The target is a helix-turn-helix domain protein from Bacillota, and the sequence used here may be a single domain of it. The binding site covers one face of a helix, a nearby loop and a stretch of loop near the C-terminus.

Target sequence: MRKKDTDKFFSVYREIGRKIAFYRNLRGLSQEELAAKIEVSTSHLSKIEALNTNISFSLDMLLLIAEGLDVDIAAFFNTTEVQNPYMRK

Starting design, a 90-residue minibinder: HLPPAQKIKNAPQLYVMLGYLVDLIQKYAKDKKMLKLADKIDKYLQKGKYDKAIKTLRKLKKEVKKKMKGKARKQAIAFIDKMIEKAKQQ

Predicted starting complex, target first:
């Protein structure tokens, strides 16, 4: 995949990862606990949630995370209140 | 199912805003101290320590004023101020 085409999507993956971190914390789970629950490495989950990692992940991975957190997958795509508001003008 | 909306105060906004702020810092400053302060803010948010997150946001703002320039500086400052406002609502 060409580098230019994938760069625009990393910010979307980062946004989802930040929501994963939020809902994981809401459920009281550490990264290690969630990773064990859904049978992925803690390192991989840490990268998915990280502030400054350019990473993508599969829909299957997102579905496993949603199941492990007991969160409707739609919650990861609600962005209406968190746009880049200081860039409005 | 998620708790009622009233029990999920500030939803994921602070978590997502911190990601956007780091992206801006990375693009225009690439400063290790600022990135370490962002990591600290992230940890305080996850622990529910919002007054410590605010204190660290103010430290990050000071670094932004010192090390960033022009439009990017103004944007980062405005974003940090909005994050502090939201964190005080906790």
């Amino acid at each position: 995949m060409r580098k230019k085409d994938t760069d625009k999507f990393f910010s979307v993956y980062r946004e989802i990862g930040r929501k994963i971190a939020f809902y994981r914390n809401l459920r009281g789970l550490s990264q290690e606990e969630l990773a064990a629950k859904i049978e992925v490495s803690t390192s991989h989950l840490s990268k998915i949630e990280a502030l400054n990692t350019n990473i993508s992940f599969s829909l299957d991975m997102l579905l496993l995370i949603a199941e492990g957190l007991d969160v409707d997958i739609a919650a990861f795509f609600n962005t209406t209140e968190v746009q880049n508001p200081y860039m409005r003008k | 199912h998620l708790p009622p909306a009233q029990k999920i105060k500030n939803a994921p906004q602070l978590y997502v805003m911190l990601g956007y702020l780091v992206d801006l810092i990375q693009k225009y400053a690439k400063d290790k101290k600022m990135l370490k302060l962002a990591d600290k803010i992230d940890k305080y948010l996850q622990k529910g320590k919002y007054d410590k997150a605010i204190k660290t946001l103010r430290k990050l703002k000071k670094e932004v004023k010192k090390k960033m320039k022009g439009k990017a500086r103004k944007q980062a400052i405005a974003f940090i101020d909005k994050m502090i406002e939201k964190a005080k609502q906790q």

The binder's first helix lies across the site, meeting hydrophobic target residues (Phe22, Leu51, Val82) and charged ones (Arg14, Glu15, Arg18, Lys19). Its second and fourth helices add further contacts. Every structure and effect described here is computed by a prediction model, not measured. Each candidate mutates the running best, which is initially the starting design.

The first candidate, Gln13Tyr/Tyr20Ser/Gln26Val/Phe79Met, scores below the starting design. Tyr20, on the binder's first helix, hydrogen bonds to target Glu15 and rests against Val82 and Gln83, whereas the much shorter serine makes no lasting contact. Binder position 13 also leaves target Val82, position 79 leaves target Pro85, and the binder shifts. Reduced contact with the target's C-terminal loop is a plausible cause.

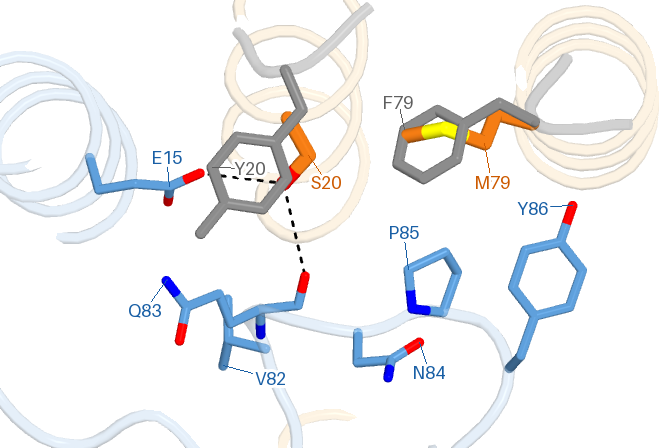
Tyr20Ser and Phe79Met near target Glu15, Val82, Gln83 and Pro85, with old side chains gray, new ones orange and target residues blue. The close-ups each come from a single predicted structure, whose polar contacts are dashed; the text goes by what most predictions agree on, which may be fewer bonds.

Ala11Leu/Gly19Pro/Tyr20Phe/Gln26Glu is far less likely to bind, by the model. No reliable complex emerges, so any explanation rests on the earlier structure. Binder Gly19 sits in the middle of the first helix, close to target Arg14 and Leu51, where proline could distort the backbone. Phenylalanine at position 20 also lacks the hydroxyl needed to hydrogen bond with target Glu15.

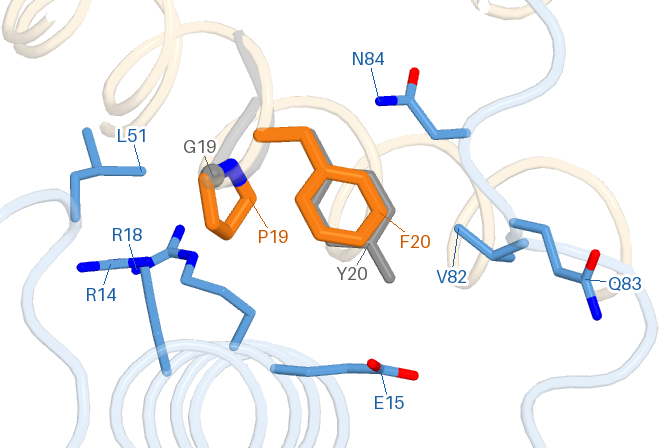
Tyr20Phe and Gly19Pro laid onto the earlier pose, near target Arg14, Glu15, Leu51 and Val82.

Pro12Leu/Tyr15Phe brings a predicted gain and becomes the running best. Binder Leu12 keeps the proline's contacts with target Lys19 and Phe22 and extends to Thr80. Binder Phe15 stays against target Ala21 and Phe22 but gives up hydrogen bonds to Arg18 and Asn25, while binder Gln26 gains one to target Arg14. Leucine's reach and preference for helices may explain the gain, although neither mutation is tested alone.

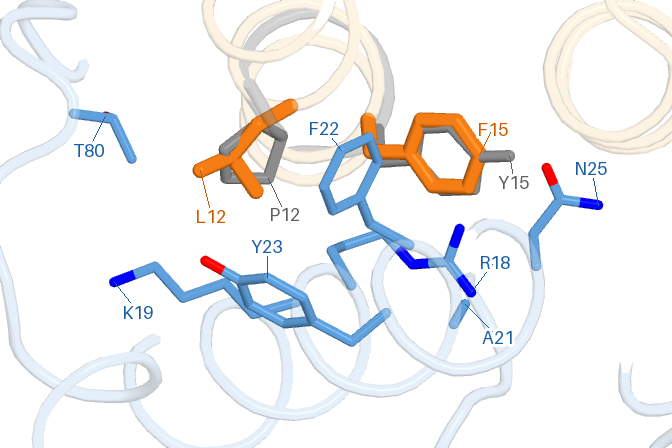
Tyr15Phe and Pro12Leu beside target Lys19, Ala21, Phe22, Asn25 and Thr80.

Lys9Gln/Leu12Ala/Val16Leu/Gln46Tyr is expected to be a much weaker binder than the new running best, and its placement is uncertain. The mutations remove the charge that pairs binder Lys9 with target Glu81 and trim binder Leu12 to a methyl group. They also replace the second helix's Gln46, which hydrogen bonds to target Arg24 and Asn25. Any of these changes could contribute.

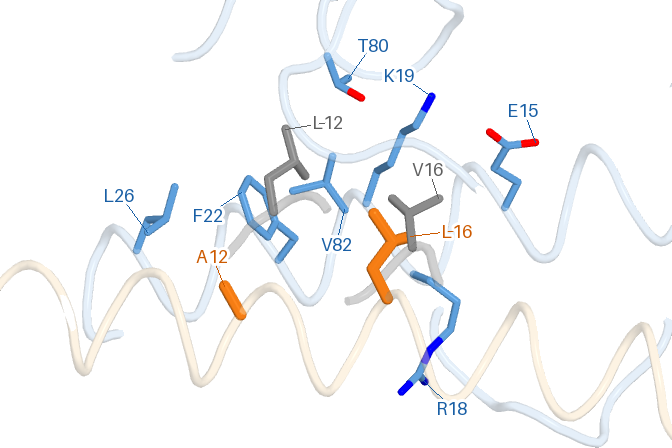
Val16Leu and Leu12Ala with target Glu15, Lys19, Phe22 and Thr80.

Leu12Trp/Tyr20Gln/Asp23Val/Gln75Phe scores far below the running best. The tryptophan spreads over target Lys19, Phe22, Tyr23, Thr79 and Val82, yet nearby binder residues Lys9 and Gln13 lose their hold on the C-terminal loop. Binder Gln20 only grazes target Glu15, and Val23 cannot keep the salt bridge to target Arg14. Wider contact at one position evidently need not improve the whole interface.

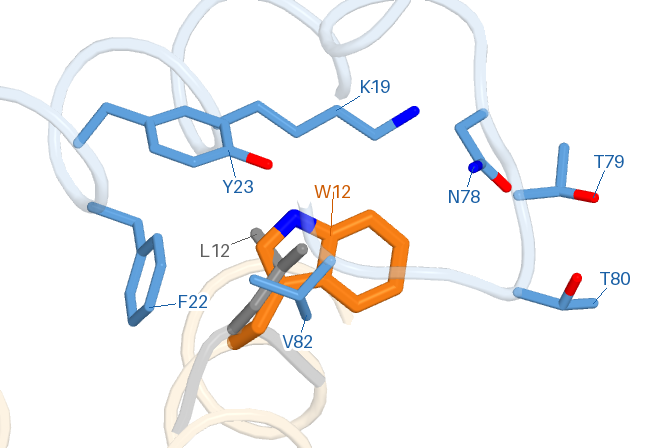
Leu12Trp among target Lys19, Phe22, Tyr23, Thr79 and Val82.

Lys27Val/Asp42Gly gives a large predicted loss. Binder Lys27 merely brushes target Tyr86, but Asp42, on the second helix, forms a salt bridge with target Arg18 and lies against Leu51. Glycine does neither, and its flexibility tends to destabilize helices. The change at position 42 is therefore the likelier cause, though it is not isolated.

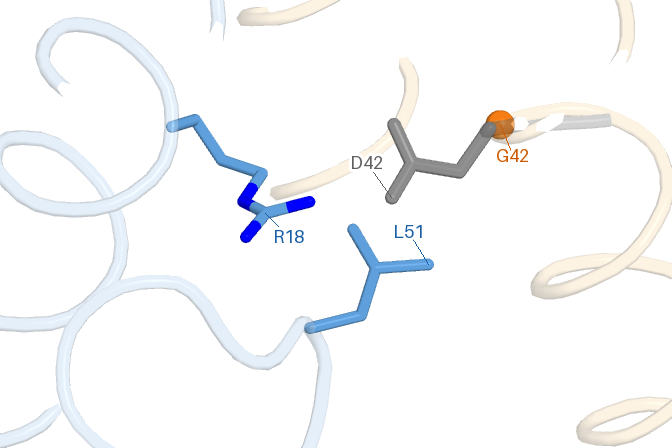
Asp42Gly opposite target Arg18 and Leu51.

With Leu12Phe/Phe15Glu/Asp23Tyr/Leu35Trp, the model finds binding much less likely and offers no dependable structure. In the running best, binder Phe15 covers target Ala21 and Phe22, a nonpolar patch that should suit a carboxylate poorly. The other mutations all put bulky rings at contact positions and may crowd the interface.

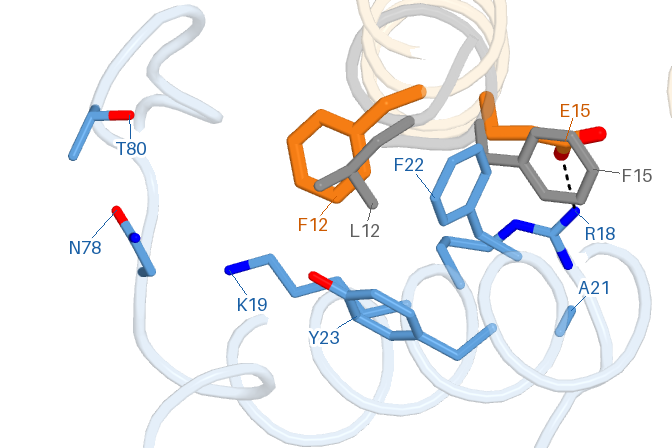
Leu12Phe and Phe15Glu near target Lys19, Ala21, Phe22 and Thr80.

Ile8Lys/Lys9Arg/Asp23Asn/Asp42Ala is expected to be a weaker binder. Replacing the two aspartates removes the salt bridges to target Arg14 and Arg18, and binder position 8 no longer touches target Phe22. The binder adopts a different pose, with its Arg9 paired to target Glu15 and its Asn23 against target Leu59. A more positive binder may be a poorer match for this arginine-bearing helix.

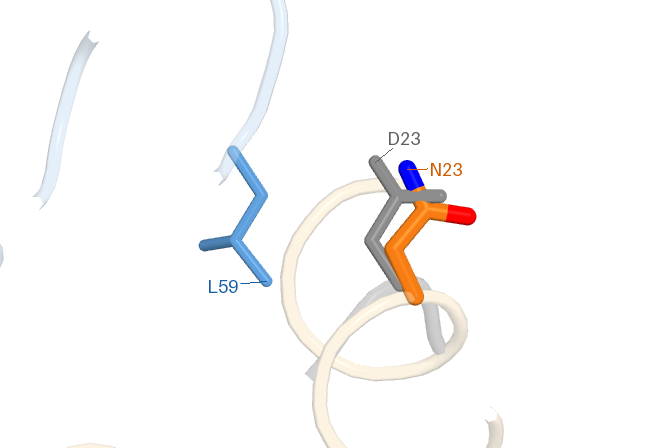
Asp23Asn near target Leu59, with the old binder laid onto the new pose.

For Leu12Asn/Gln46Asp, the predicted loss is large, and the binder cannot be placed with confidence. Asparagine is close to leucine in size but polar, so it probably fits poorly against target Phe22 and the hydrocarbon portion of Lys19. Aspartate at binder position 46 might attract target Arg24, but may be too short to reproduce glutamine's hydrogen bonds.

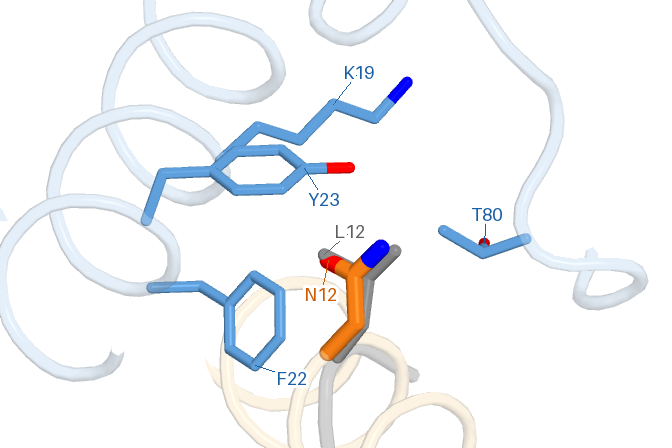
Leu12Asn with target Lys19, Phe22, Tyr23 and Thr80.

Ala11Leu/Phe15Tyr scores above the running best and is carried forward. Alanine at binder position 11 scarcely reaches target Phe22, whereas leucine sits against the ring. The restored Tyr15 adds packing on target Arg18, and binder Leu35 gains a backbone hydrogen bond to target Asn52. Fuller burial of Phe22 is a reasonable explanation. This design differs from the start only by Leu11 and Leu12, so improvement does not require phenylalanine at position 15.

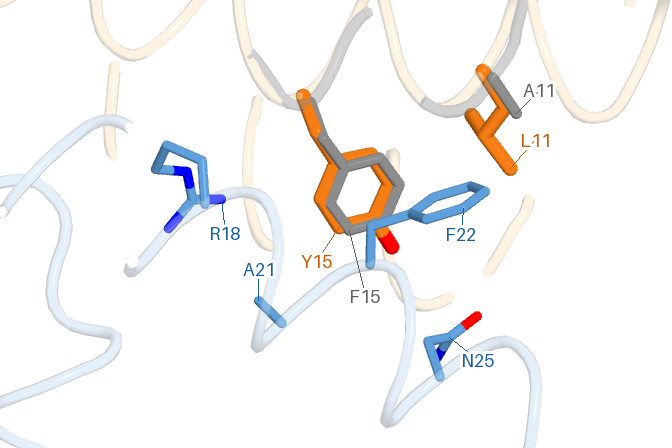
Phe15Tyr and Ala11Leu beside target Arg18, Ala21, Phe22 and Asn25.

Ala5Ser/Leu14Ile/Met17Ile/Lys40Glu leaves the prediction essentially unchanged, and the running best stands. Binder positions 5, 14 and 40 have no persistent contact with the target before or after, and isoleucine at position 17 meets target Val82 as methionine does. The interface appears to tolerate these outlying changes and the exchange of one hydrophobic side chain for another.

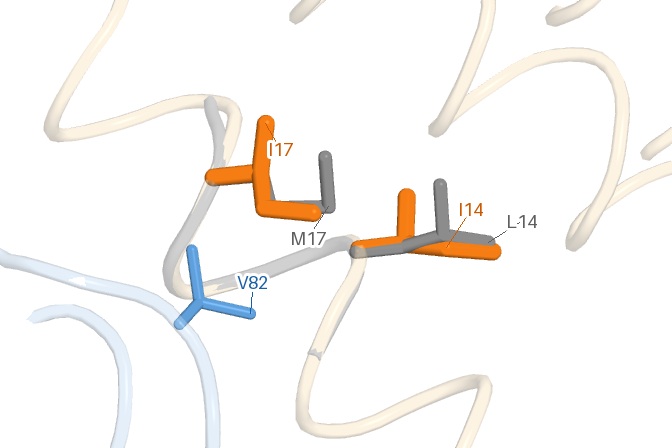
Met17Ile and Leu14Ile, shown with target Val82.

Val22Trp/Asp23Tyr is expected to bind much more weakly. Binder Trp22 lies against target Leu51 and Asn52, and binder Tyr23 against target Arg14 and Tyr86. However, the aspartate's hydrogen bond to target Ser11 and salt bridge to Arg14 disappear, as do the hydrogen bonds from binder Gln26 and Leu35. The binder also shifts, suggesting that two adjacent large rings do not fit here.

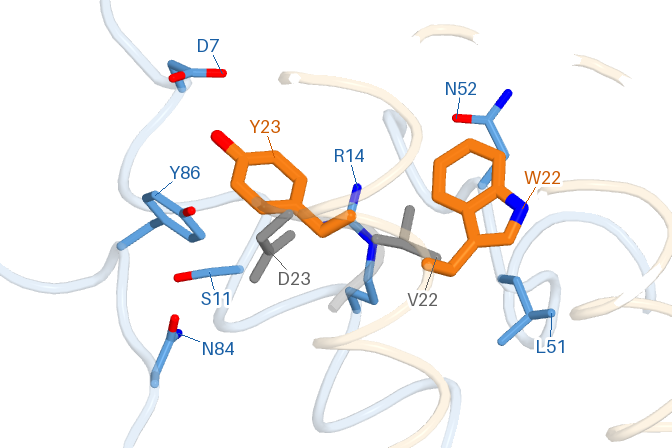
Asp23Tyr and Val22Trp among target Ser11, Arg14, Leu51, Asn52 and Tyr86.

Ile8Arg/Leu14Ile/Asp23Pro/Asp39Asn is more likely to bind, by the model, and becomes the running best. Binder position 8 moves from target Phe22 to Leu26, while Ile14 and Asn39 have little or no target contact. Binder Pro23 rests against target Arg14 without a salt bridge, so that pairing is dispensable here. Binder Tyr15 and Tyr20 gain backbone hydrogen bonds to target Arg18 and Tyr86, respectively. Proline is usually costly within a helix, and the contacts do not establish which mutation produces the gain.

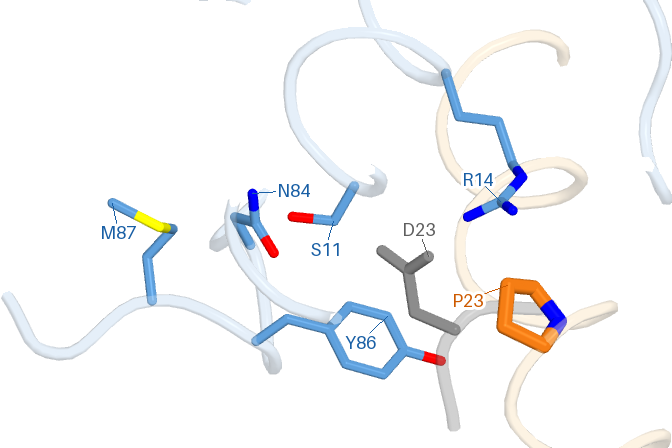
Asp23Pro near target Ser11, Arg14, Asn84 and Tyr86.

Arg8Leu/Phe79Arg scores far lower and yields no trustworthy complex. Phe79, on the binder's fourth helix, lies against target Pro85, a favorable ring-to-ring contact that arginine may not replace. Leucine at binder position 8 seems chemically compatible with target Leu26, and the similar isoleucine serves in earlier designs, so suspicion falls more on position 79.

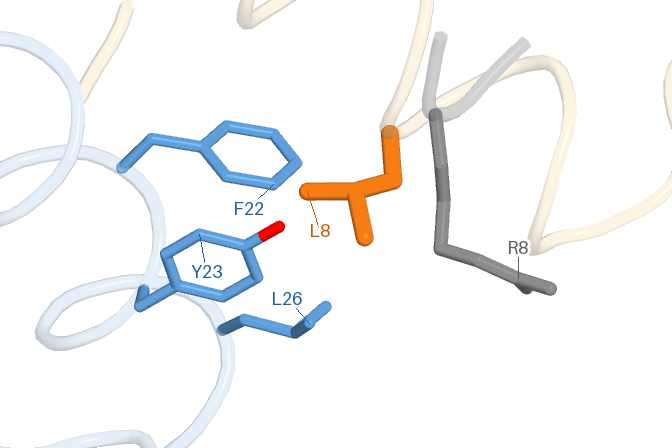
Arg8Leu laid onto the earlier pose, near target Phe22, Tyr23 and Leu26.

Gln13Tyr/Asn39Leu produces a large predicted loss. Binder Gln13 hydrogen bonds to the backbone of target Thr80 and touches both Thr80 and Val82, whereas tyrosine keeps only the Val82 contact. The binder shifts, and its Leu12, Met17 and Gln46 lose contacts as well. Position 39 only skims target Leu51 in either form, which suggests that the glutamine's amide helps hold the binder in register.

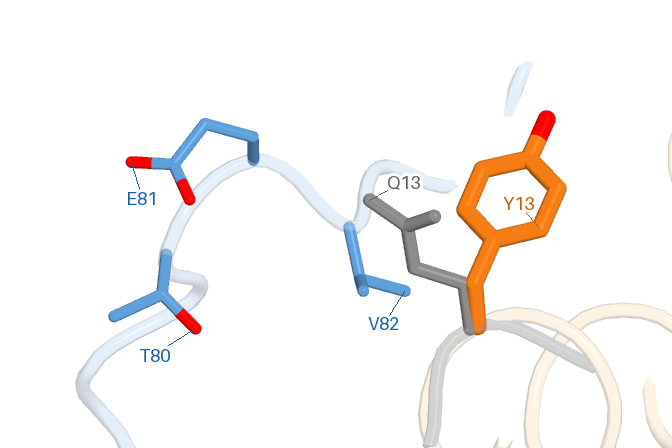
Gln13Tyr beside target Thr80, Glu81 and Val82.

Leu11Lys/Asp31Ser/Asn39Lys/Gln46Asp is expected to be a weaker binder. It sits differently on the target, and none of the new side chains makes a stable contact. Binder position 11 leaves target Phe22, and position 46 loses its hydrogen bonds to target Arg24 and Asn25. Both candidates containing Asp46 fare poorly, hinting that an opposite charge is no substitute for glutamine's reach.

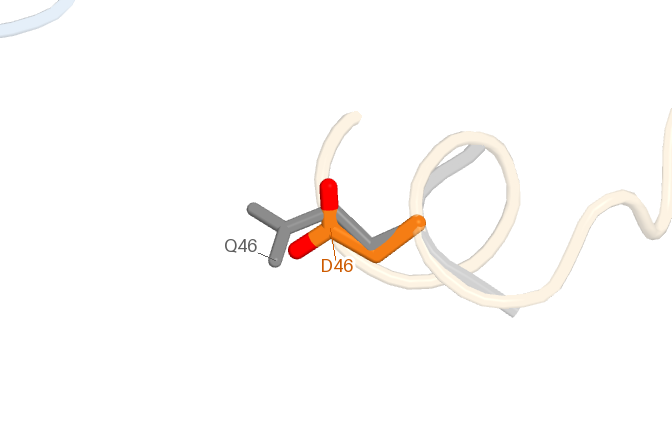
Gln46Asp with the old binder laid onto the new pose, where no target residue is close enough to draw.

Leu12Ala/Asn39Ile scores far below the running best, with no reliable placement. Alanine is probably too small to span target Lys19, Phe22 and Thr80 as binder Leu12 does. Position 39 has little target contact, but an effect of the branched isoleucine on the binder's second helix cannot be excluded.

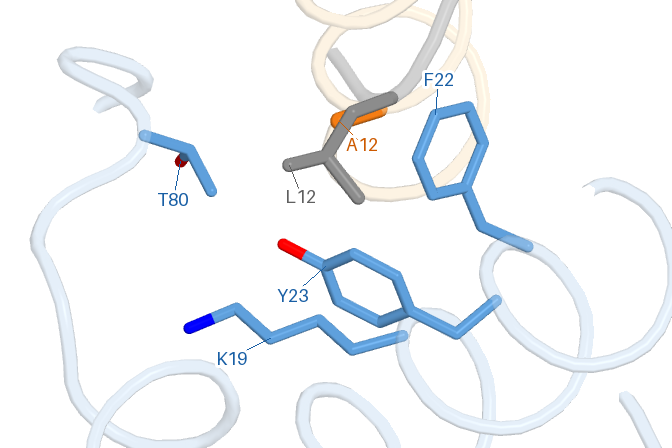
Leu12Ala laid onto the earlier pose, near target Lys19, Phe22, Tyr23 and Thr80.

The best design overall carries Ile8Arg/Ala11Leu/Pro12Leu/Leu14Ile/Asp23Pro/Asp39Asn. It is expected to be a much stronger binder than the starting design, and its interface is predicted with confidence.

Final sequence: HLPPAQKRKNLLQIYVMLGYLVPLIQKYAKDKKMLKLANKIDKYLQKGKYDKAIKTLRKLKKEVKKKMKGKARKQAIAFIDKMIEKAKQQ

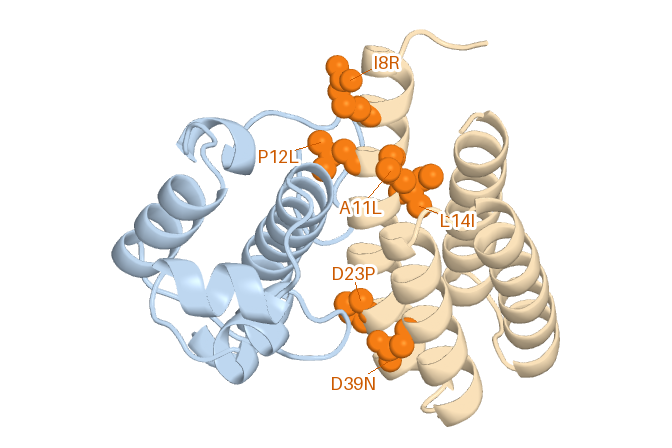
The final complex, with the target pale blue, the binder pale orange and side chains that differ from the start as orange spheres.

Against this target, the predictions favor a helix that surrounds target Phe22 with hydrophobic side chains: leucines at binder positions 11 and 12 and an aromatic ring at 15. Along the target's C-terminal loop, they favor binder Lys9 to pair with Glu81, Gln13 to hydrogen bond with the Thr80 backbone, methionine or isoleucine at 17 against Val82, and Phe79 against Pro85. Binder Tyr20 links that loop to target Glu15. Binder Leu18 and Val22 cover target Leu51, while the second helix supplies Asp42 for target Arg18 and Gln46 for target Arg24 and Asn25. Binder position 23 can meet target Arg14 with either aspartate or proline.

Because the mutations come in groups, the features to avoid are inferred from shared outcomes. The predictions disfavor designs with a small, polar or very bulky residue at binder position 12, a charge at 11 or 15, proline at 19, or large rings at 13, 22 and 23. They also disfavor designs that give up the binder's Tyr20, Asp42, Gln46 or Phe79.